Editing a minibinder against a four helix bundle protein

The target is a four helix bundle protein from unclassified Candidatus Saccharibacteria.

Target sequence: MSEENKYLLEERTLEFSVRIVKHCSRLKQPALQSIRDQLIRSATSIGANYAEANNAASRTDFRNKIFIAKKEAAETKYWLSLIIKLGDDTEEAQYLKEEAQGILMTLQKIINTLRDKSENRKR

Starting binder sequence: DDDDDDDDSDRAFINFLISLTNILEEGAKGFTKADADSLRKKFGVSKEDYEEVKDFIEDIIESQ

Computed backbone of the complex, before any changes:
């Protein structure tokens, strides 16, 4: 139990990526193929950027990687909203959209914490 | 310069913040300010840096 949980969000984003890929493999409509590819790219980029943030050398680099991960989460939500409106209004698609929002909100909380440092700096 | 010395402090702070984030993700049942201070010491994070995450820590505690 003393093993740290410092990569737990990284595991959450990895599982999200797996689930996105599996869901996209079930979308059979040819018109959705380009959208499916974009969804996979943005979704898997969330975890990739978070993993890079875990290896950041400075708070500035960390914040930049978290911001990129958040932007990819927002893009992922857009693609999921699009496929839902195009006919993939399934429990899995709705779950994935809610999960992308949850990941986005956690990333935003990290970003908000980092901005408080600039308010505390002395000149 | 002071910025060069901040690299080791930055890594400690980042690791602390990642650990706090993961506690939030788990639903942090029973997490206290004493637990947060113990974790700060484990990562070697200064009390000054701890104050910068104080609101995040309170959010974790209040979410439970």
């Amino acid at each position: 139990m003393s093993e740290e949980n410092k990569y737990l969000l990284e595991e959450r984003t990895l599982e999200f990526s797996v689930r996105i890929v599996k869901h996209c493999s079930r979308l059979k409509q040819p018109a959705l193929q380009s959208i499916r590819d974009q969804l996979i790219r943005s979704a898997t980029s969330i975890g990739a950027n978070y993993a890079e943030a875990n290896n950041a050398a400075s708070r500035t680099d960390f914040r930049n990687k978290i911001f990129i991960a958040k932007k990819e989460a927002a893009e992922t939500k857009y693609w999921l909203s699009l496929i839902i409106k195009l006919g993939d209004d399934t429990e899995e698609a709705q779950y994935l959209k809610e999960e992308a929002q949850g990941i986005l909100m956690t990333l935003q909380k990290i970003i908000n914490t980092l901005r408080d440092k600039s308010e505390n700096r002395k000149r | 310069d002071d910025d060069d010395d901040d690299d080791d402090s930055d890594r400690a702070f980042i690791n602390f913040l990642i650990s706090l984030t993961n506690i939030l993700e788990e639903g942090a049942k029973g997490f206290t300010k004493a637990d947060a201070d113990s974790l700060r010491k484990k990562f070697g994070v200064s009390k000054e840096d701890y104050e910068e995450v104080k609101d995040f820590i309170e959010d974790i505690i209040e979410s439970q």

Every structure and every effect on binding described here is a computed prediction, not a measurement.

The first design makes the edits R11→Q and L17→E in helix 1 of the binder. R11 only grazes target A56, while L17 packs against target F62 and L114. Predicted affinity is far lower, and no reliable bound structure emerges. Burying a charge against two hydrophobic side chains is the likelier cause, though the edits are not tested separately. The starting binder remains the parent sequence, on which further edits are made.

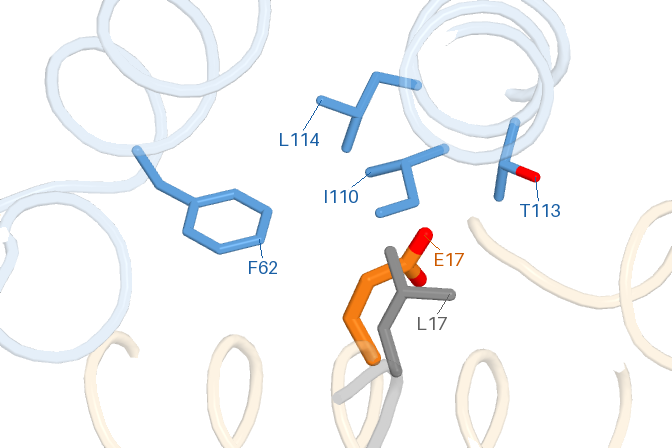
The L17→E site with target F62, I110, T113 and L114, showing the old side chain in gray, the new one in orange and target residues in blue. Throughout, dashed lines are the polar contacts of just the one model drawn; a bond that most other predictions lack is treated as absent in the text.

The second design combines D4→S, in a loop with no lasting target contact, and E52→Q in helix 3. E52 forms a salt bridge with target R59 and rests against target K117. The modelled interface improves. Q52 gives up the salt bridge, hydrogen-bonds to the backbone of target T113 and packs against target D116 and K117. S4 makes no lasting contact either, so the gain may come from the neutral amide, which can donate a hydrogen bond and is not repelled by D116. This design becomes the parent sequence.

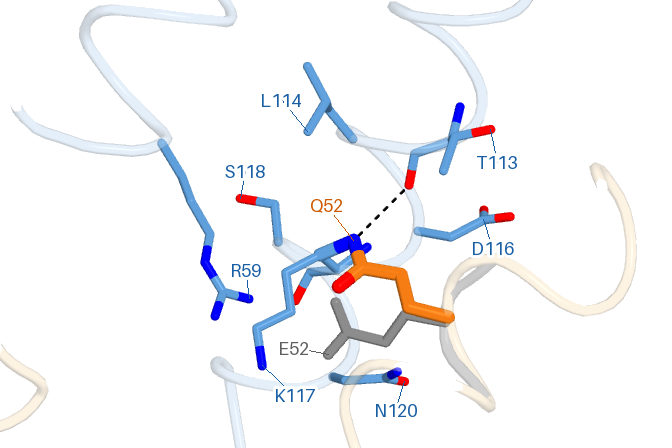
The E52→Q site with target R59, T113, D116 and K117.

Next come D7→E and S9→A in helix 1. Binder D7 brushes target A57, and binder S9 hydrogen-bonds to target R59. Predicted affinity is essentially unchanged. E7 still brushes A57, and A9 keeps only a faint contact with R59. The serine's hydrogen bond seems dispensable, perhaps because other binder residues also hold that arginine. Neither edit is kept.

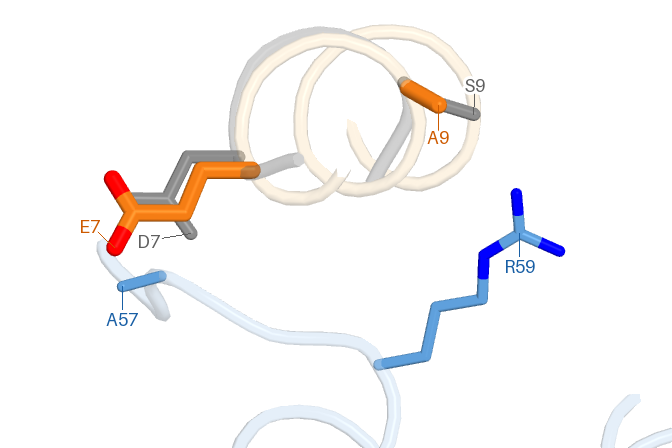
The S9→A and D7→E sites with target A57 and R59.

L17→N is paired with F56→D in helix 3. In the parent sequence, L17 lies against target T113 and L114, and F56 against target K109. The modelled interface deteriorates sharply, leaving no dependable pose. Both edits replace a hydrophobic side chain with a short polar one, so lost packing at either site could be responsible. Both are discarded.

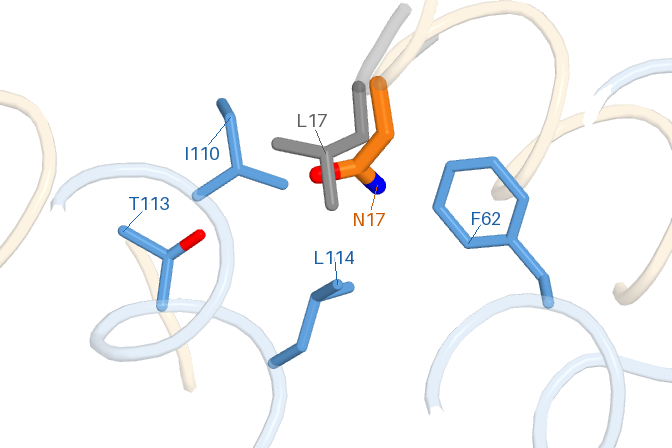
The L17→N site with target F62, I110, T113 and L114.

Another design carries L17→F and D49→Q, changing the same leucine and a helix 3 aspartate that forms salt bridges with target R59 and K117. Predicted affinity is much lower, and the binder cannot be placed with confidence. The ring may be too bulky for the leucine's space, and glutamine cannot supply the aspartate's charge. The parent sequence stands.

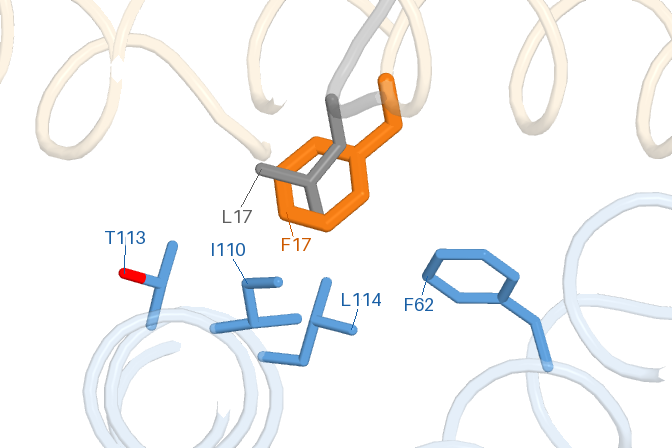
The L17→F site with target F62, I110, T113 and L114.

L17→F now appears with D10→L. In helix 1, D10 packs against target S58 and R59, and holds R59 through both a salt bridge and a hydrogen bond to its backbone. Predicted affinity is lower. L10 lies against target A57, S58 and R59 but makes neither polar interaction, while F17 reaches target F62, I110, T113 and L114. Phenylalanine can thus be accommodated, but its wider contact apparently does not make up for the loss at R59, or brings strain of its own. The edits are dropped.

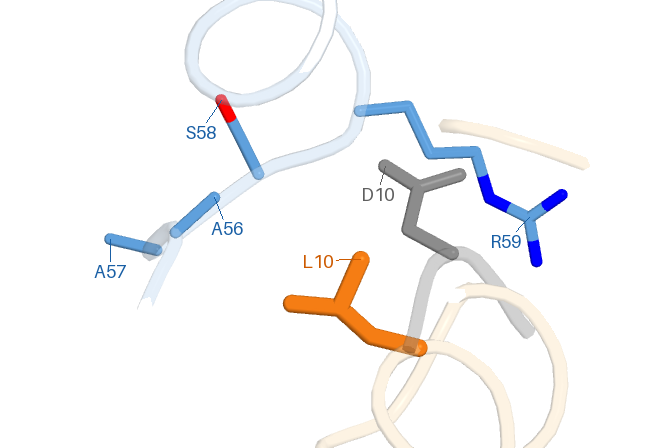
The D10→L site with target A56, A57, S58 and R59.

The seventh design contains E26→A, A28→G and E48→D. E26 in helix 1 touches target L8, A28 sits in a loop without a lasting target contact, and E48 in helix 3 skims target K117. The modelled interface improves. None of the new residues holds a steady contact, although binder T21 now packs against target L9. A small shift of helix 1 might help, but the contacts do not clearly explain the gain. All three edits enter the parent sequence.

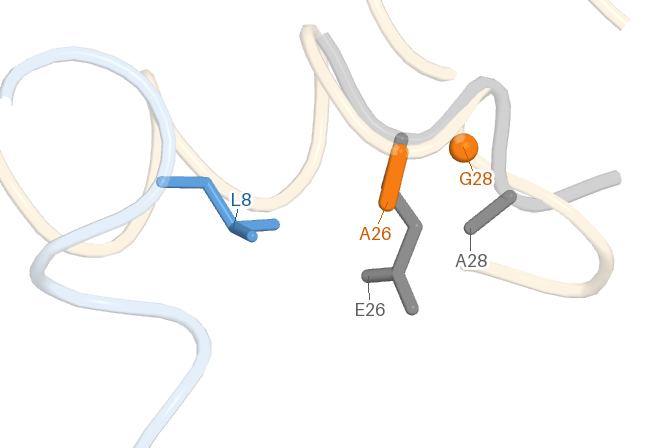
The E26→A and A28→G sites with target L8.

L17→R and Q52→R replace the leucine on target T113 and L114 and the glutamine bonded to the backbone of T113. Predicted affinity is far lower. R17 packs against target F62 and I110 and hydrogen-bonds to T113 and the I110 backbone, while R52 sits near the like charge of target R59. Binder V53 loses its contact with T113. The new hydrogen bonds probably cannot pay for a charge in a hydrophobic patch and repulsion nearby. Neither arginine is retained.

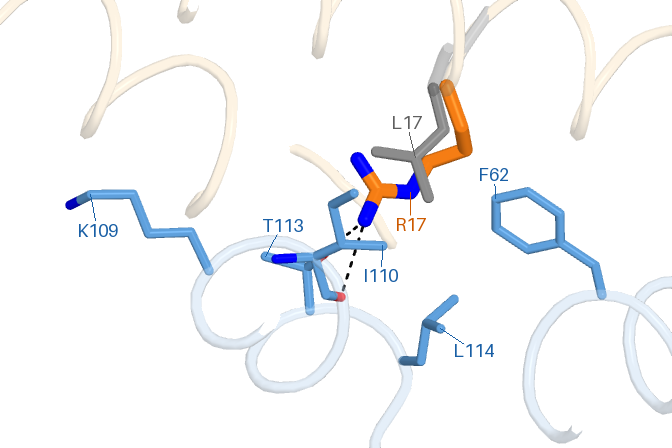
The L17→R site with target F62, K109, I110, T113 and L114.

The ninth design joins R11→Q to L24→E in helix 1. R11 now hydrogen-bonds to the backbone of target A56, and L24 packs against target K109. The modelled interface deteriorates. Q11 merely grazes target A56 and A57, whereas E24 stays on K109 and adds a salt bridge. An exposed ion pair may be worth less than the backbone bond and the leucine's nonpolar surface together. The parent sequence is unchanged.

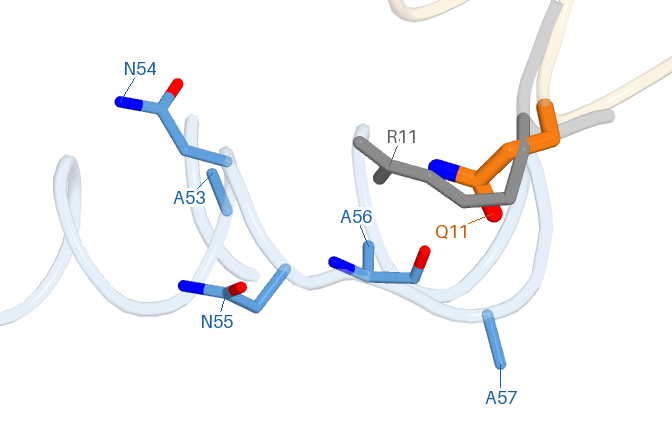
The R11→Q site with target N54, N55, A56 and A57.

I18→N and V53→H alter a helix 1 isoleucine packed against target N54 and F62 and a helix 3 valine resting on target T113. Here predicted affinity is much lower. N18 touches target Y7 instead of its former partners, while H53 stays on T113. Binder T21 also loses target I110, and binder N22 loses its hydrogen bond to the target L9 backbone. The polar residue at 18 may unseat helix 1, though the larger histidine could contribute. Both edits are set aside.

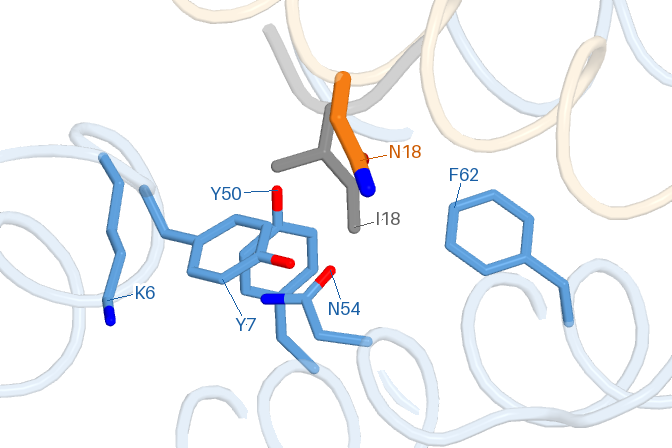
The I18→N site with target Y7, Y50, N54 and F62.

The same two positions, with the same original contacts, receive I18→A and V53→I. The modelled interface deteriorates markedly. A18 scarcely reaches target Y50 and N54, and I53 remains on target T113. Binder L17 shifts from T113 and L114 toward target F62, and binder D59 loses its salt bridge with target K109. Together, the two designs suggest that position 18 needs hydrophobic bulk, that position 53 has little room to grow, or both. This pair is also dropped.

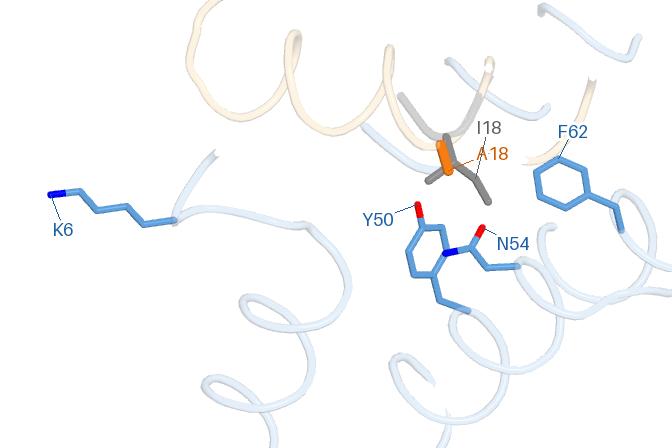
The I18→A site with target Y50, N54 and F62.

The twelfth design reverses two charges with E25→K and K42→E. E25 in helix 1 packs against target L9 and R12, forms a salt bridge with R12 and hydrogen-bonds to target T106. K42 in helix 2 has no lasting target contact. Predicted affinity is far lower. K25 still bonds to T106 but brings a positive charge close to R12, and binder T21 loses target L9. Since E42 makes no steady contact, repulsion from R12 is the more plausible cause. Neither edit is kept.

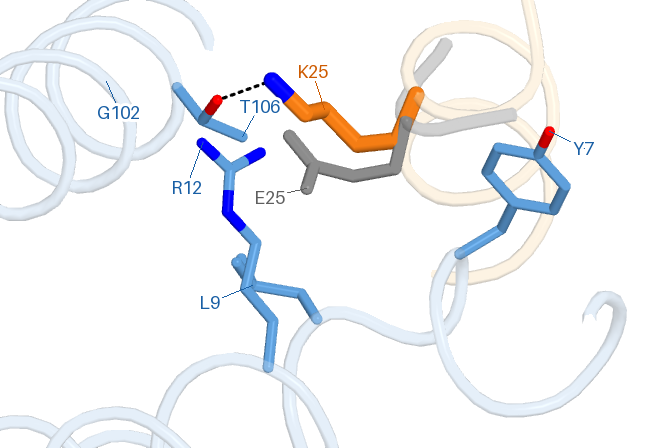
The E25→K site with target L9, R12 and T106.

N22→W and L24→Q both fall in helix 1. N22 packs against target L8 and hydrogen-bonds to the backbone of target L9, and L24 lies on target K109. The modelled interface deteriorates severely, with no trustworthy complex. Tryptophan is probably too large to take over the asparagine's backbone bond, and glutamine offers K109 less nonpolar surface. The parent sequence is retained.

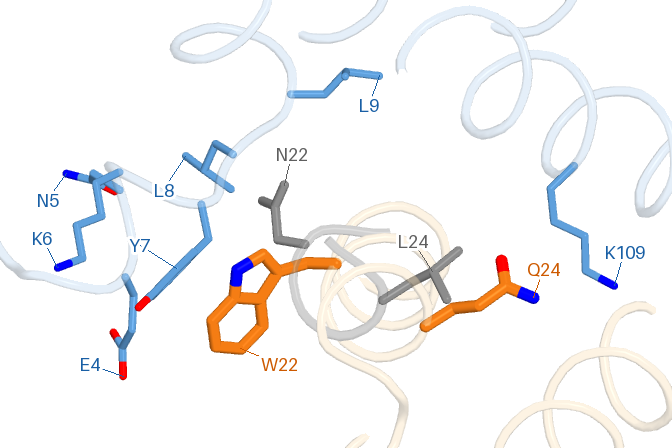
The N22→W and L24→Q sites with target Y7, L8, L9 and K109.

N22→H and Q52→Y replace two amides that bond to the target backbone, at L9 and T113 respectively. Predicted affinity is lower. H22 packs against target Y7 and L8, Y52 only skims target R59, T113, R115 and K117, and both backbone bonds are gone. Binder T21 and E25 also lose their packing on target I110 and L9. The rings seem unable to match the reach and geometry of the amides, and neither is adopted.

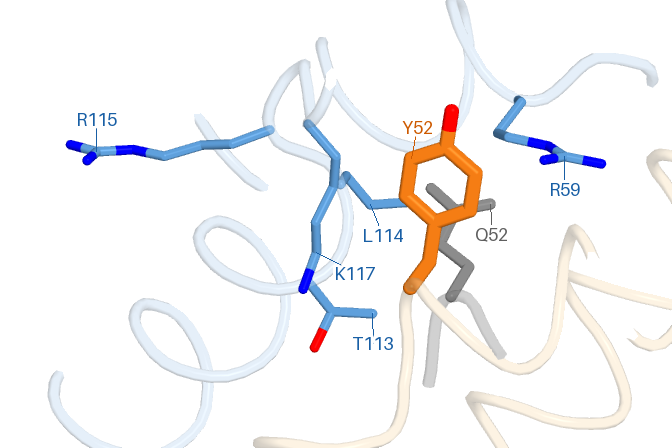
The Q52→Y site with target R59, T113, R115 and K117.

The fifteenth design makes the edits I14→S, L17→F and N22→M along helix 1. I14 packs against target F62, L17 against target T113 and L114, and N22 against target L8 while bonding to the L9 backbone. Predicted affinity is much lower, and no convincing pose is found. Less cover for F62, crowding at 17 and a missing hydrogen bond could each contribute. All three edits are discarded.

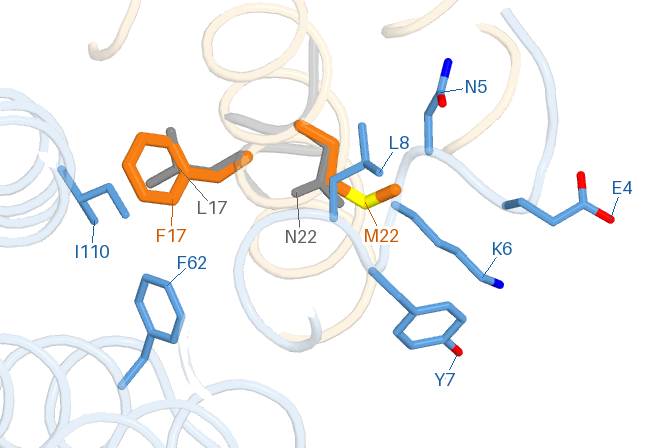
The N22→M and L17→F sites, laid onto the pose of the parent sequence, with target Y7, L8, F62 and I110.

R11→E is combined with T21→Y. R11 bonds to the backbone of target A56, and T21, also in helix 1, fits against target L9 and I110. The modelled interface deteriorates so far that the binder's position is uncertain. Glutamate cannot donate the arginine's hydrogen bond, and tyrosine probably overfills the threonine's space. The parent sequence stays as it is.

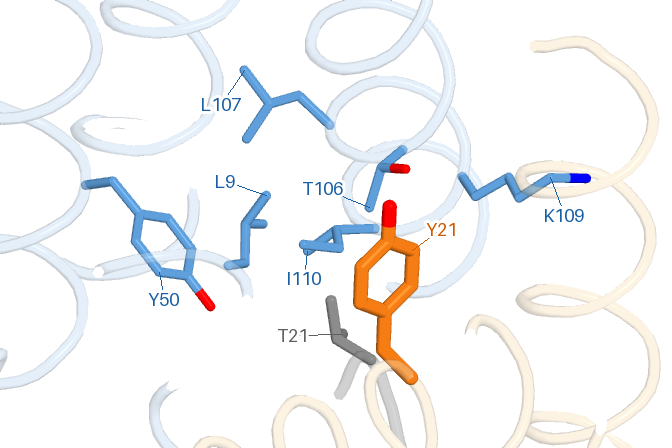
The T21→Y site, laid onto the pose of the parent sequence, with target L9, Y50, T106 and I110.

T21→Q and N22→L change the neighbouring residues that pack against target L9 and I110 and bond to the L9 backbone. Predicted affinity is far lower, again without a reliable complex. Glutamine may be too long for position 21, and a leucine side chain, although close to asparagine in size, cannot hydrogen-bond. Neither is carried forward.

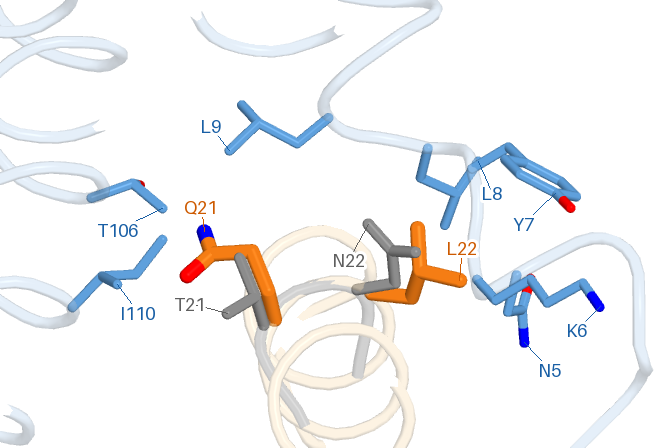
The N22→L and T21→Q sites, laid onto the pose of the parent sequence, with target L8, L9, T106 and I110.

The eighteenth design introduces E25→V and V53→A. E25 contacts target L9, R12 and T106, with a salt bridge to R12, and V53 rests on target T113. The modelled interface improves. V25 packs against L9 alone, and A53 only grazes T113. Valine may suit the neighbouring leucine better than a charge does, while avoiding the repulsion that lysine met. Alanine may let the helices settle closer, consistent with the poorer designs carrying larger residues at 53. The credit cannot be divided, and both edits are kept.

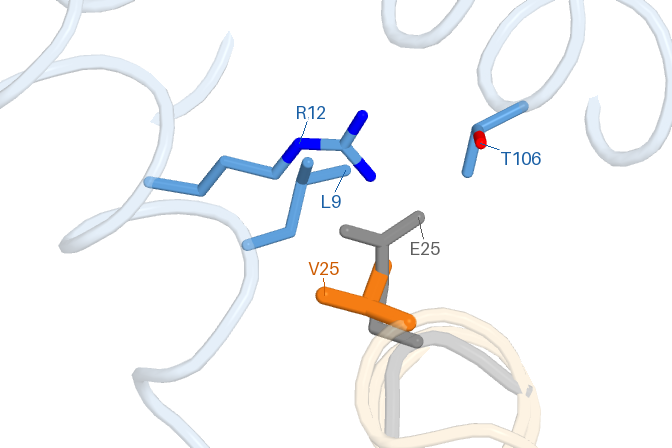
The E25→V site with target L9, R12 and T106.

This design is the best overall, with a confidently modelled interface and a predicted affinity far higher than at the start. It carries D4→S, E25→V, E26→A, A28→G, E48→D, E52→Q and V53→A.

Final binder sequence: DDDSDDDDSDRAFINFLISLTNILVAGGKGFTKADADSLRKKFGVSKDDYEQAKDFIEDIIESQ

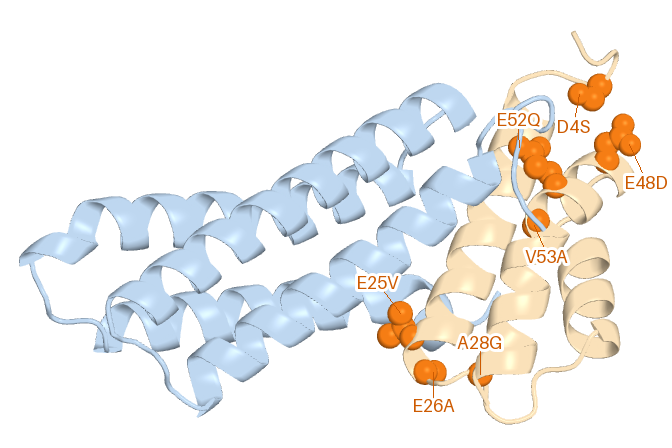
The whole final complex, with the target in pale blue, the binder in pale orange and side chains that differ from the start as orange spheres.

The predictions favor a binder whose helix 1 lays hydrophobic side chains, F13, I14, L17 and I18, over target F62 and L114, with a compact T21 against target L9 and I110. Leucine is the preferred residue at 17 among those tried. Binder V25 adds packing on target L9, and L24 and F56 cover target K109. Around this core, the models favor the acidic binder residues D10 and D49 at target R59 and D59 at target K109, along with hydrogen bonds from binder R11, N22 and Q52 to the target backbone. A small residue appears to suit position 53.

Because the edits come in groups, these preferences are inferences. The predictions disfavor polar or charged residues in the hydrophobic core, larger side chains at binder position 21, loss of the amide at 22, and positive charges facing target R12 or R59.